# Fitting a minibinder around a tryptophan loop

A tryptophan sits in a loop of the signal recognition particle 19 kDa protein from Ignisphaera, with a proline, an arginine and a phenylalanine nearby. This mixed nonpolar and charged surface is the target site for a helical minibinder of 93 residues.

Target sequence: MSKEVREREYVVWPQYFDCDLSRKYGRKVSRELCVSKPSIKEIELACLELGFECRVNDSKLYPRSWFVTRGCVYIRCNTSKSSLLKLLAKKLQEIRQKRGAK

Starting binder: QSAEERARLLDEMIRRYERLNEKRDYQAIMRLFAEYGRRILGEEGLQRLGREVVDALPPPEEEEEDEEAVFAAQAEPFLKKVAKWVKKKLKQQ

Computed backbone of the complex, before any changes:
Amino acid sequence: MSKEVREREYVVWPQYFDCDLSRKYGRKVSRELCVSKPSIKEIELACLELGFECRVNDSKLYPRSWFVTRGCVYIRCNTSKSSLLKLLAKKLQEIRQKRGAK
Amino acid sequence: QSAEERARLLDEMIRRYERLNEKRDYQAIMRLFAEYGRRILGEEGLQRLGREVVDALPPPEEEEEDEEAVFAAQAEPFLKKVAKWVKKKLKQQ
Repeated sequence: MSKEVREREYVVWPQYFDCDLSRKYGRKVSRELCVSKPSIKEIELACLELGFECRVNDSKLYPRSWFVTRGCVYIRCNTSKSSLLKLLAKKLQEIRQKRGAK
Repeated sequence: QSAEERARLLDEMIRRYERLNEKRDYQAIMRLFAEYGRRILGEEGLQRLGREVVDALPPPEEEEEDEEAVFAAQAEPFLKKVAKWVKKKLKQQ
């Protein structure tokens, strides 16, 4: 199934996982699955730990929060975007727990 | 600091906006507004402006395929209004 399934490249914005933002400004996961001010580096690390290939653009702006921060990650996977976002959200929380206090 | 410097920055921003708008380079327009908005209004002022701009957009959809492309398709007349709003707001200070 793996090689024949169409992989898609999704644009993933840090705002998707930011518990400091309402959904109007870009959050796409519940507040129970988010972290404060996630970084592009953390998303890249989450991709590595989950086994996804990714690339970073550090200058693009998310339209609904263009005034907050910049950057996004392009992630290749064969799952739905919603499934990918849940995996990433949980991994980001794991990464924050392993670091302990911020 | 000075009204003259603020007016100069605003004029510069508008000229650059017009060139970028001809090219429909909406990423560059957003960067331009963020850069000049921060320089003229400060960080808090930029946040207020940004919220005003975004609050005028249609509600987000949960299953957006490409939000950048959707925004770009809807953005041109809206960004013209933003440029006018920014010009008015900055002249009032």

All structures and outcomes here are computed predictions, untested by experiment. Each trial makes one or more swaps in the running best, which begins as the starting binder.

## The helices around target Trp66 and Phe67

Is Leu46 to Val bad news for predicted binding? Yes, it is. In the binder's third helix, leucine rests against both target Trp66 and Phe67, while the shorter valine reaches only Trp66. Other contacts rearrange too, but the lost reach is a plausible cause, and leucine stays.

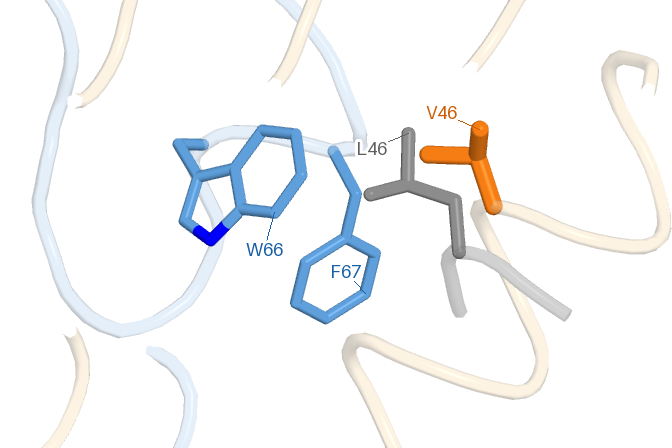
Leu46 to Val beside target Trp66 and Phe67, with the old side chain gray, the new one orange and target residues blue. Throughout, dashed lines are the polar contacts of just the one model drawn; some don't hold up in repeat predictions, and the text doesn't count them.

How do Met30 to Phe, Glu43 to Lys, Arg51 to Leu and Glu67 to Arg change predicted binding? They erode it severely, leaving no reliable pose. Beforehand, Met30 lies against target Leu61, Pro63 and Trp66, and Arg51 against target Tyr25 and Phe67, while the glutamates hardly engage. Suspicion falls on the two packed positions, though neither is tested alone here.

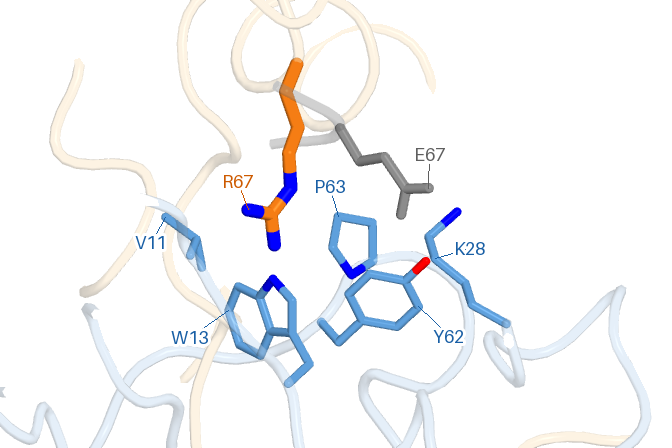
Glu67 to Arg, overlaid on the earlier pose near target Trp13, Lys28 and Tyr62.

Do Met30 to Trp, Glu43 to Val, Arg51 to Tyr and Phe71 to Ile help or harm? They harm modelled binding greatly, and the binder cannot be placed with confidence. The same two packed positions change, along with Phe71, which had met target Pro63. The bulky new rings may fit poorly, but the blame cannot be divided.

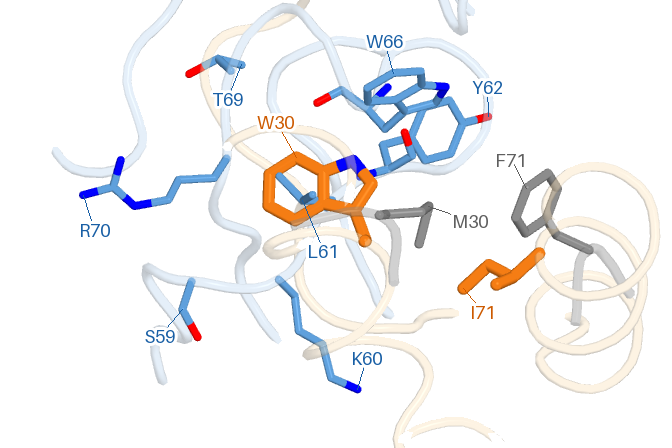
Met30 to Trp and Phe71 to Ile, overlaid on the earlier pose near target Leu61, Tyr62 and Trp66.

Is Arg51 to Val, on its own, bad news? Yes, very bad for predicted binding: this single swap leaves no dependable pose. Arginine's long chain and flat, charged tip suit aromatic neighbors such as target Tyr25 and Phe67, and valine offers neither feature.

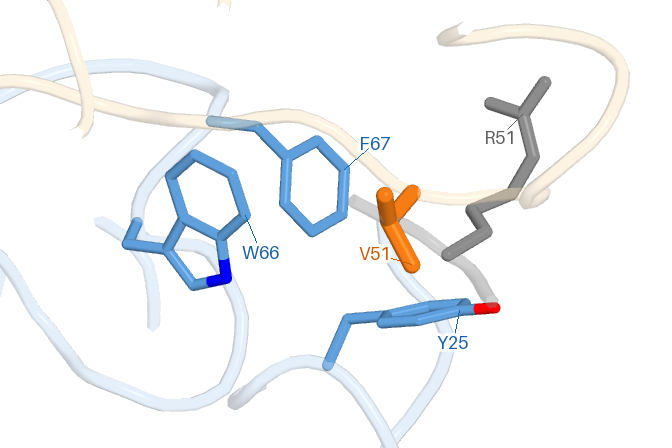
Arg51 to Val, overlaid on the earlier pose beside target Tyr25, Trp66 and Phe67.

What do Gln27 to Leu, Gln47 to Trp, Val53 to Phe and Glu62 to Trp do to computed binding? They erode it. The new Trp47 touches target Leu21, Phe67 and Val68, while Phe53 reaches target Trp66 and Trp62 reaches target Pro63. However, the glutamines' hydrogen bonds to the target backbone at Leu61 and Phe67 disappear. The added nonpolar contact may not repay that loss, and the starting binder remains the running best.

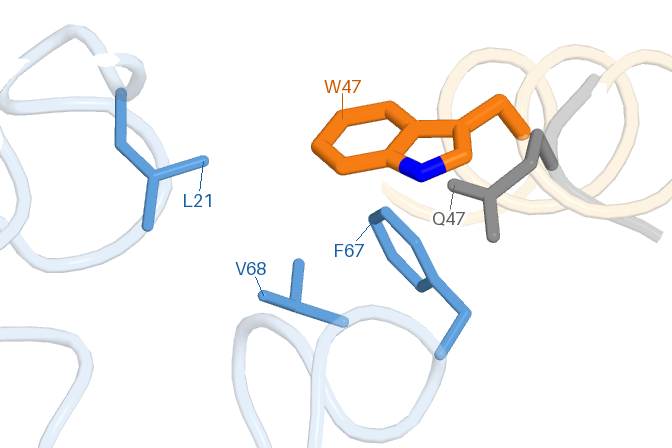
Gln47 to Trp with target Leu21, Phe67 and Val68.

## The fourth helix and target Pro63

Does Phe71 to His help or harm? It helps predicted binding and joins the running best. Phenylalanine presses on target Pro63, whereas histidine only grazes target Trp13, Tyr62 and Pro63. A smaller, more polar ring may suit this spot, but the contacts do not explain the gain.

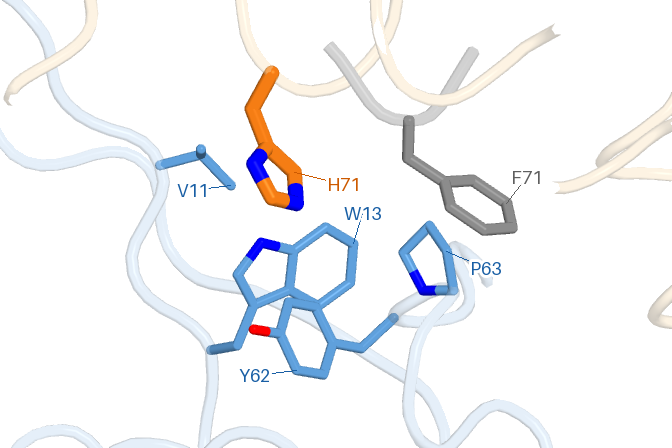
Phe71 to His near target Trp13, Tyr62 and Pro63, with the old binder overlaid on the new pose.

Are Lys23 to Ala, Phe33 to Asn, Ala75 to Phe and Pro77 to Leu bad news? No, they are good news for modelled binding, and all are carried forward. Position 33, which has no stable contact going into this trial, meets target Trp66 as asparagine. Position 75 trades alanine's contact with target Pro63 for a ring against Trp66. The pose shifts, and the backbone of binder Pro58 gains a hydrogen bond to target Arg64.

Positions 23 and 77 stay off the interface, though removing a proline could steady the fourth helix. No one swap can claim the gain.

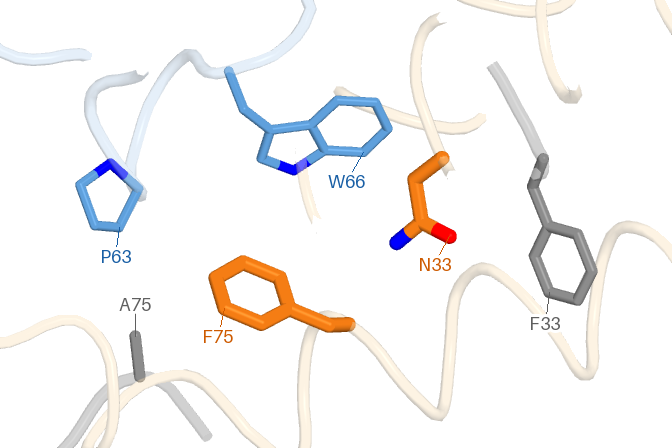
Ala75 to Phe and Phe33 to Asn near target Pro63 and Trp66, with the old binder overlaid on the new pose.

How does Gln74 to Arg change predicted binding? It boosts it, and the swap is kept. Glutamine hydrogen-bonds to target Trp66 and the backbone of Pro63, yet arginine makes no lasting contact. The benefit may be indirect: binder Glu65 gains a salt bridge to target Lys28 and a hydrogen bond to target Tyr62, although some other contacts with target Arg64 are lost.

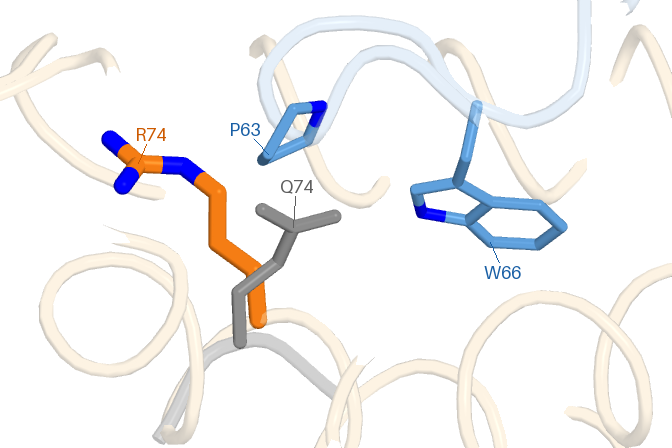
Gln74 to Arg with target Pro63 and Trp66.

Put plainly, does Phe75 to Ile help or harm? It harms computed binding. In the running best, the ring covers both target Pro63 and Trp66, and isoleucine holds on to neither. A broad aromatic side chain seems to span a gap that the branched one cannot, so phenylalanine stays.

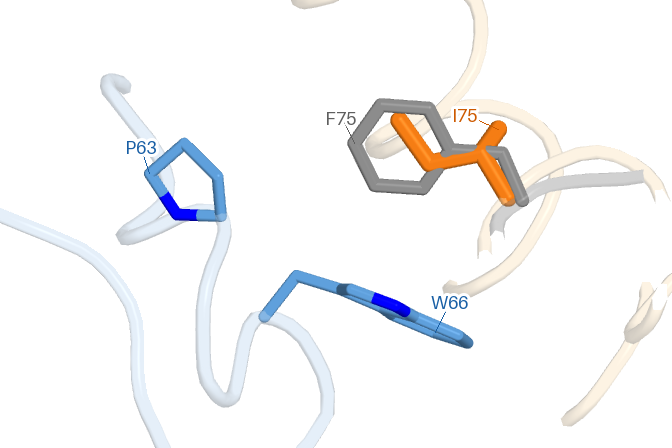
Phe75 to Ile with target Pro63 and Trp66.

## The binder's acidic loop and the helices around it

Is Glu65 to Ile bad news for predicted binding? Yes, it is. This loop glutamate forms salt bridges with target Lys28 and Arg64, and both touches and hydrogen-bonds to target Tyr62. Isoleucine keeps none of this. It also branches close to the backbone, which may restrict the loop, so the lost contacts need not be the cause.

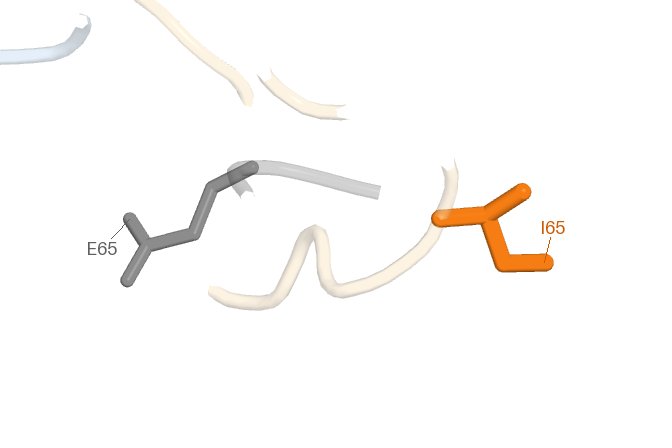
Glu65 to Ile, with the old binder overlaid on the new pose and no target residue near enough to draw.

What does Glu65 to Ala do to modelled binding? It leaves it about as it is, and the running best keeps glutamate. Alanine merely touches target Arg64, but binder Glu62 takes over the salt bridges to target Lys28 and Arg64, and binder Asp66 hydrogen-bonds to target Tyr16. Neighboring acids appear able to cover for one another.

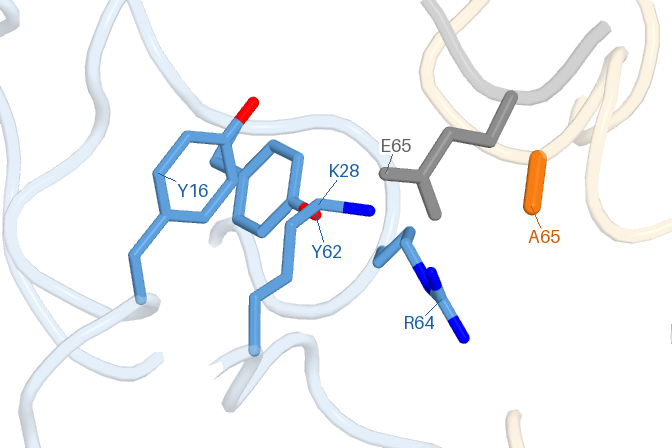
Glu65 to Ala with target Tyr16, Lys28, Tyr62 and Arg64.

Do Gln27 to Met, Ala34 to Val, His71 to Phe and Phe75 to Ala help or harm? They harm predicted binding. Val34 still meets target Trp66 and Phe71 still meets target Pro63, but Met27 lacks the hydrogen bond to target Leu61, and Ala75 loses the ring's contacts. As the pose shifts, binder Met30 also leaves target Leu61 and Pro63. Any of these losses could contribute.

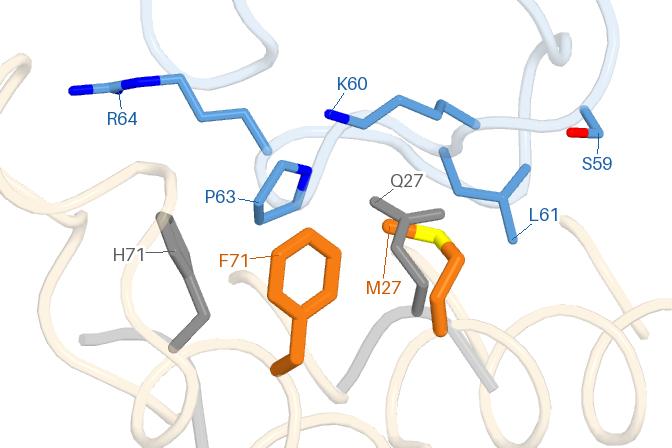
Gln27 to Met and His71 to Phe with target Lys60, Leu61, Pro63 and Arg64.

Are Leu46 to Val, Glu65 to Tyr, Asp66 to Glu and Phe78 to Trp bad news? Yes, binding is expected to weaken. Val46 again misses target Phe67, and Tyr65 touches target Arg64 without glutamate's polar bonds. Binder Glu66 gains a hydrogen bond to target Tyr16, and position 78 stays against target Trp66. Valine is a reasonable suspect, given its earlier result alone.

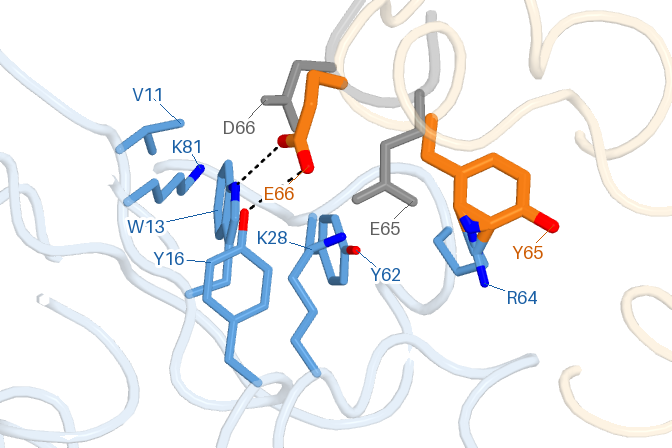
Glu65 to Tyr and Asp66 to Glu with target Tyr16, Lys28, Tyr62 and Arg64.

How does Arg51 to Tyr change computed binding? It erodes it sharply. Arginine's fit against target Tyr25 and Phe67 gives way to a complex with no trustworthy pose. An aromatic patch on the target does not necessarily call for another ring.

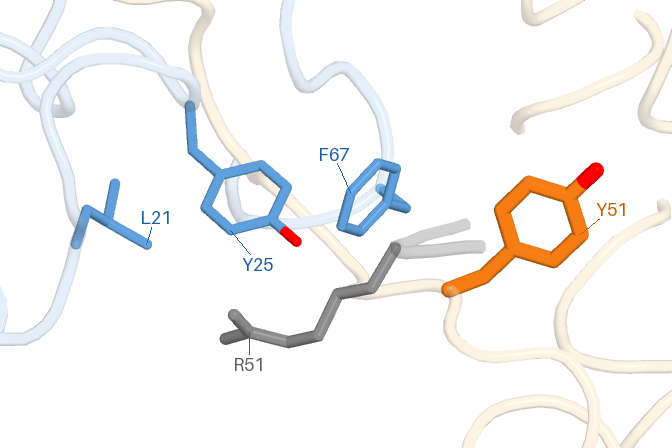
Arg51 to Tyr, overlaid on the earlier pose beside target Leu21, Tyr25 and Phe67.

Does Glu65 to Met help or harm predicted binding? Neither, really, and the swap is not kept. Like isoleucine, methionine gives up the contacts with target Lys28, Tyr62 and Arg64, while binder Pro59 replaces Pro60 against that arginine. Since the outcomes differ, isoleucine's penalty may come from its shape rather than the missing charge.

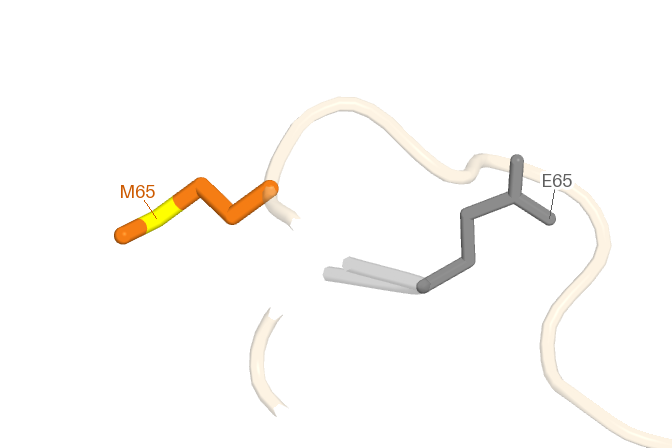
Glu65 to Met, with the old binder overlaid on the new pose and no target residue near enough to draw.

## The rings of target Tyr25, Trp66 and Phe67

Is Arg51 to Phe bad news? Yes, modelled binding suffers badly, and no credible pose replaces the one with arginine against target Tyr25 and Phe67. Valine, tyrosine and phenylalanine all fare alike here, suggesting a need for arginine's flexible reach, its charge, or both.

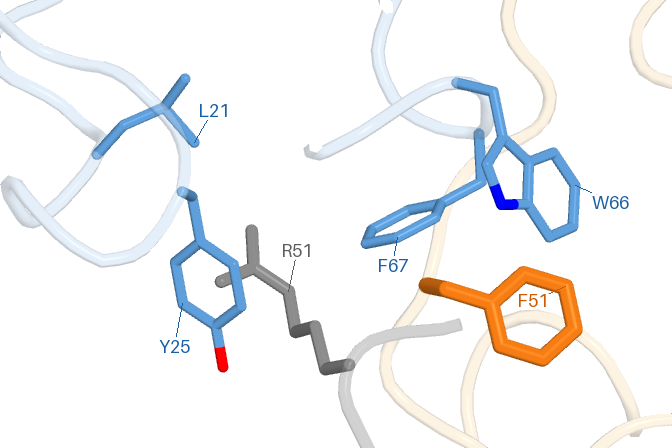
Arg51 to Phe, overlaid on the earlier pose beside target Tyr25, Trp66 and Phe67.

What do Met30 to Glu, Arg51 to Lys, Phe75 to Leu and Phe78 to Tyr do to predicted binding? They erode it heavily. In a shifted pose, Lys51 and Tyr78 keep their predecessors' partners, but Glu30 retains only target Leu61, and Leu75 loses steady contact. Both positions thus let go of target Pro63 and Trp66. A charge beside that nonpolar patch may be costly, and this trial cannot show whether lysine alone would serve at 51.

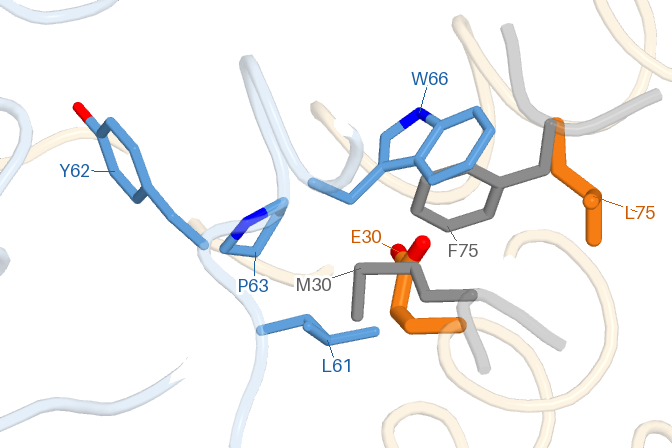
Met30 to Glu and Phe75 to Leu with target Leu61, Tyr62, Pro63 and Trp66.

Does Phe78 to Leu help or harm? It harms computed binding. Phenylalanine leans on target Trp66, whereas leucine meets target Pro63 and Arg64 in a shifted pose. Binder Asn33 loses target Trp66 and binder Leu46 loses target Phe67, suggesting that the ring helps seat the other helices too.

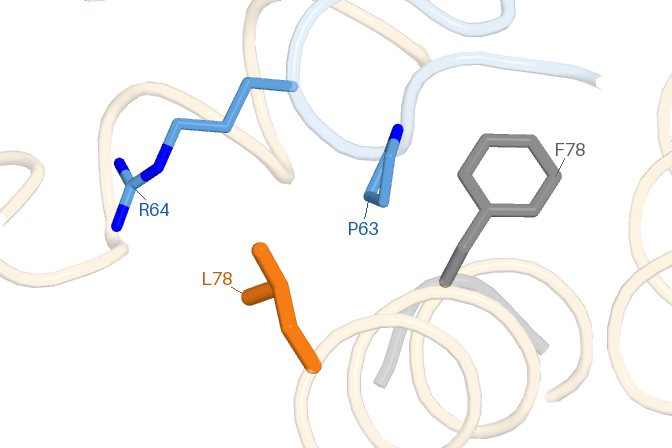
Phe78 to Leu near target Pro63 and Arg64, with the old binder overlaid on the new pose.

## The whole interface

The best design overall carries Lys23 to Ala, Phe33 to Asn, Phe71 to His, Gln74 to Arg, Ala75 to Phe and Pro77 to Leu. Its interface is confidently modelled, and its predicted binding is far better than the starting binder's.

Final binder: QSAEERARLLDEMIRRYERLNEARDYQAIMRLNAEYGRRILGEEGLQRLGREVVDALPPPEEEEEDEEAVHAARFELFLKKVAKWVKKKLKQQ

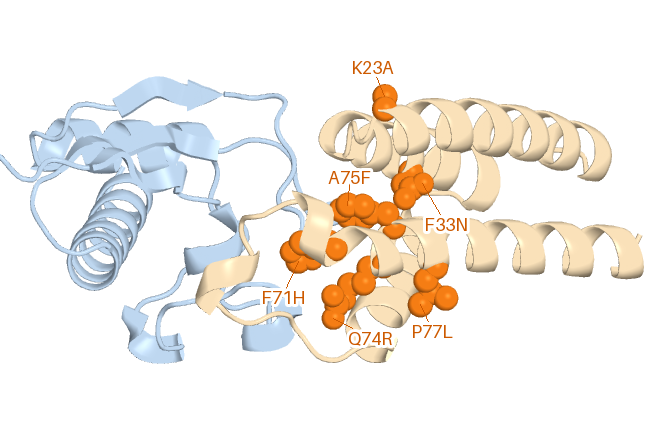
The final complex, with the target pale blue, the binder pale orange and side chains that differ from the start as orange spheres.

The predictions favor a binder that surrounds target Pro63, Trp66 and Phe67 with nonpolar side chains of sufficient reach: phenylalanines at 75 and 78, leucine at 46 and probably methionine at 30. Most clearly, they favor arginine at 51 against target Tyr25 and Phe67. They also prefer histidine at 71 and arginine at 74, for less evident reasons.

Around this core, the favored design keeps Gln27 and Gln47 hydrogen-bonded to the target backbone and Asp55 paired with target Lys24, though none is tested alone. Binder position 65 accepts glutamate, alanine or methionine. The predictions argue against isoleucine there, against shortening Leu46, against trading the rings at 75 and 78 for aliphatic side chains, and above all against valine or an aromatic ring at 51.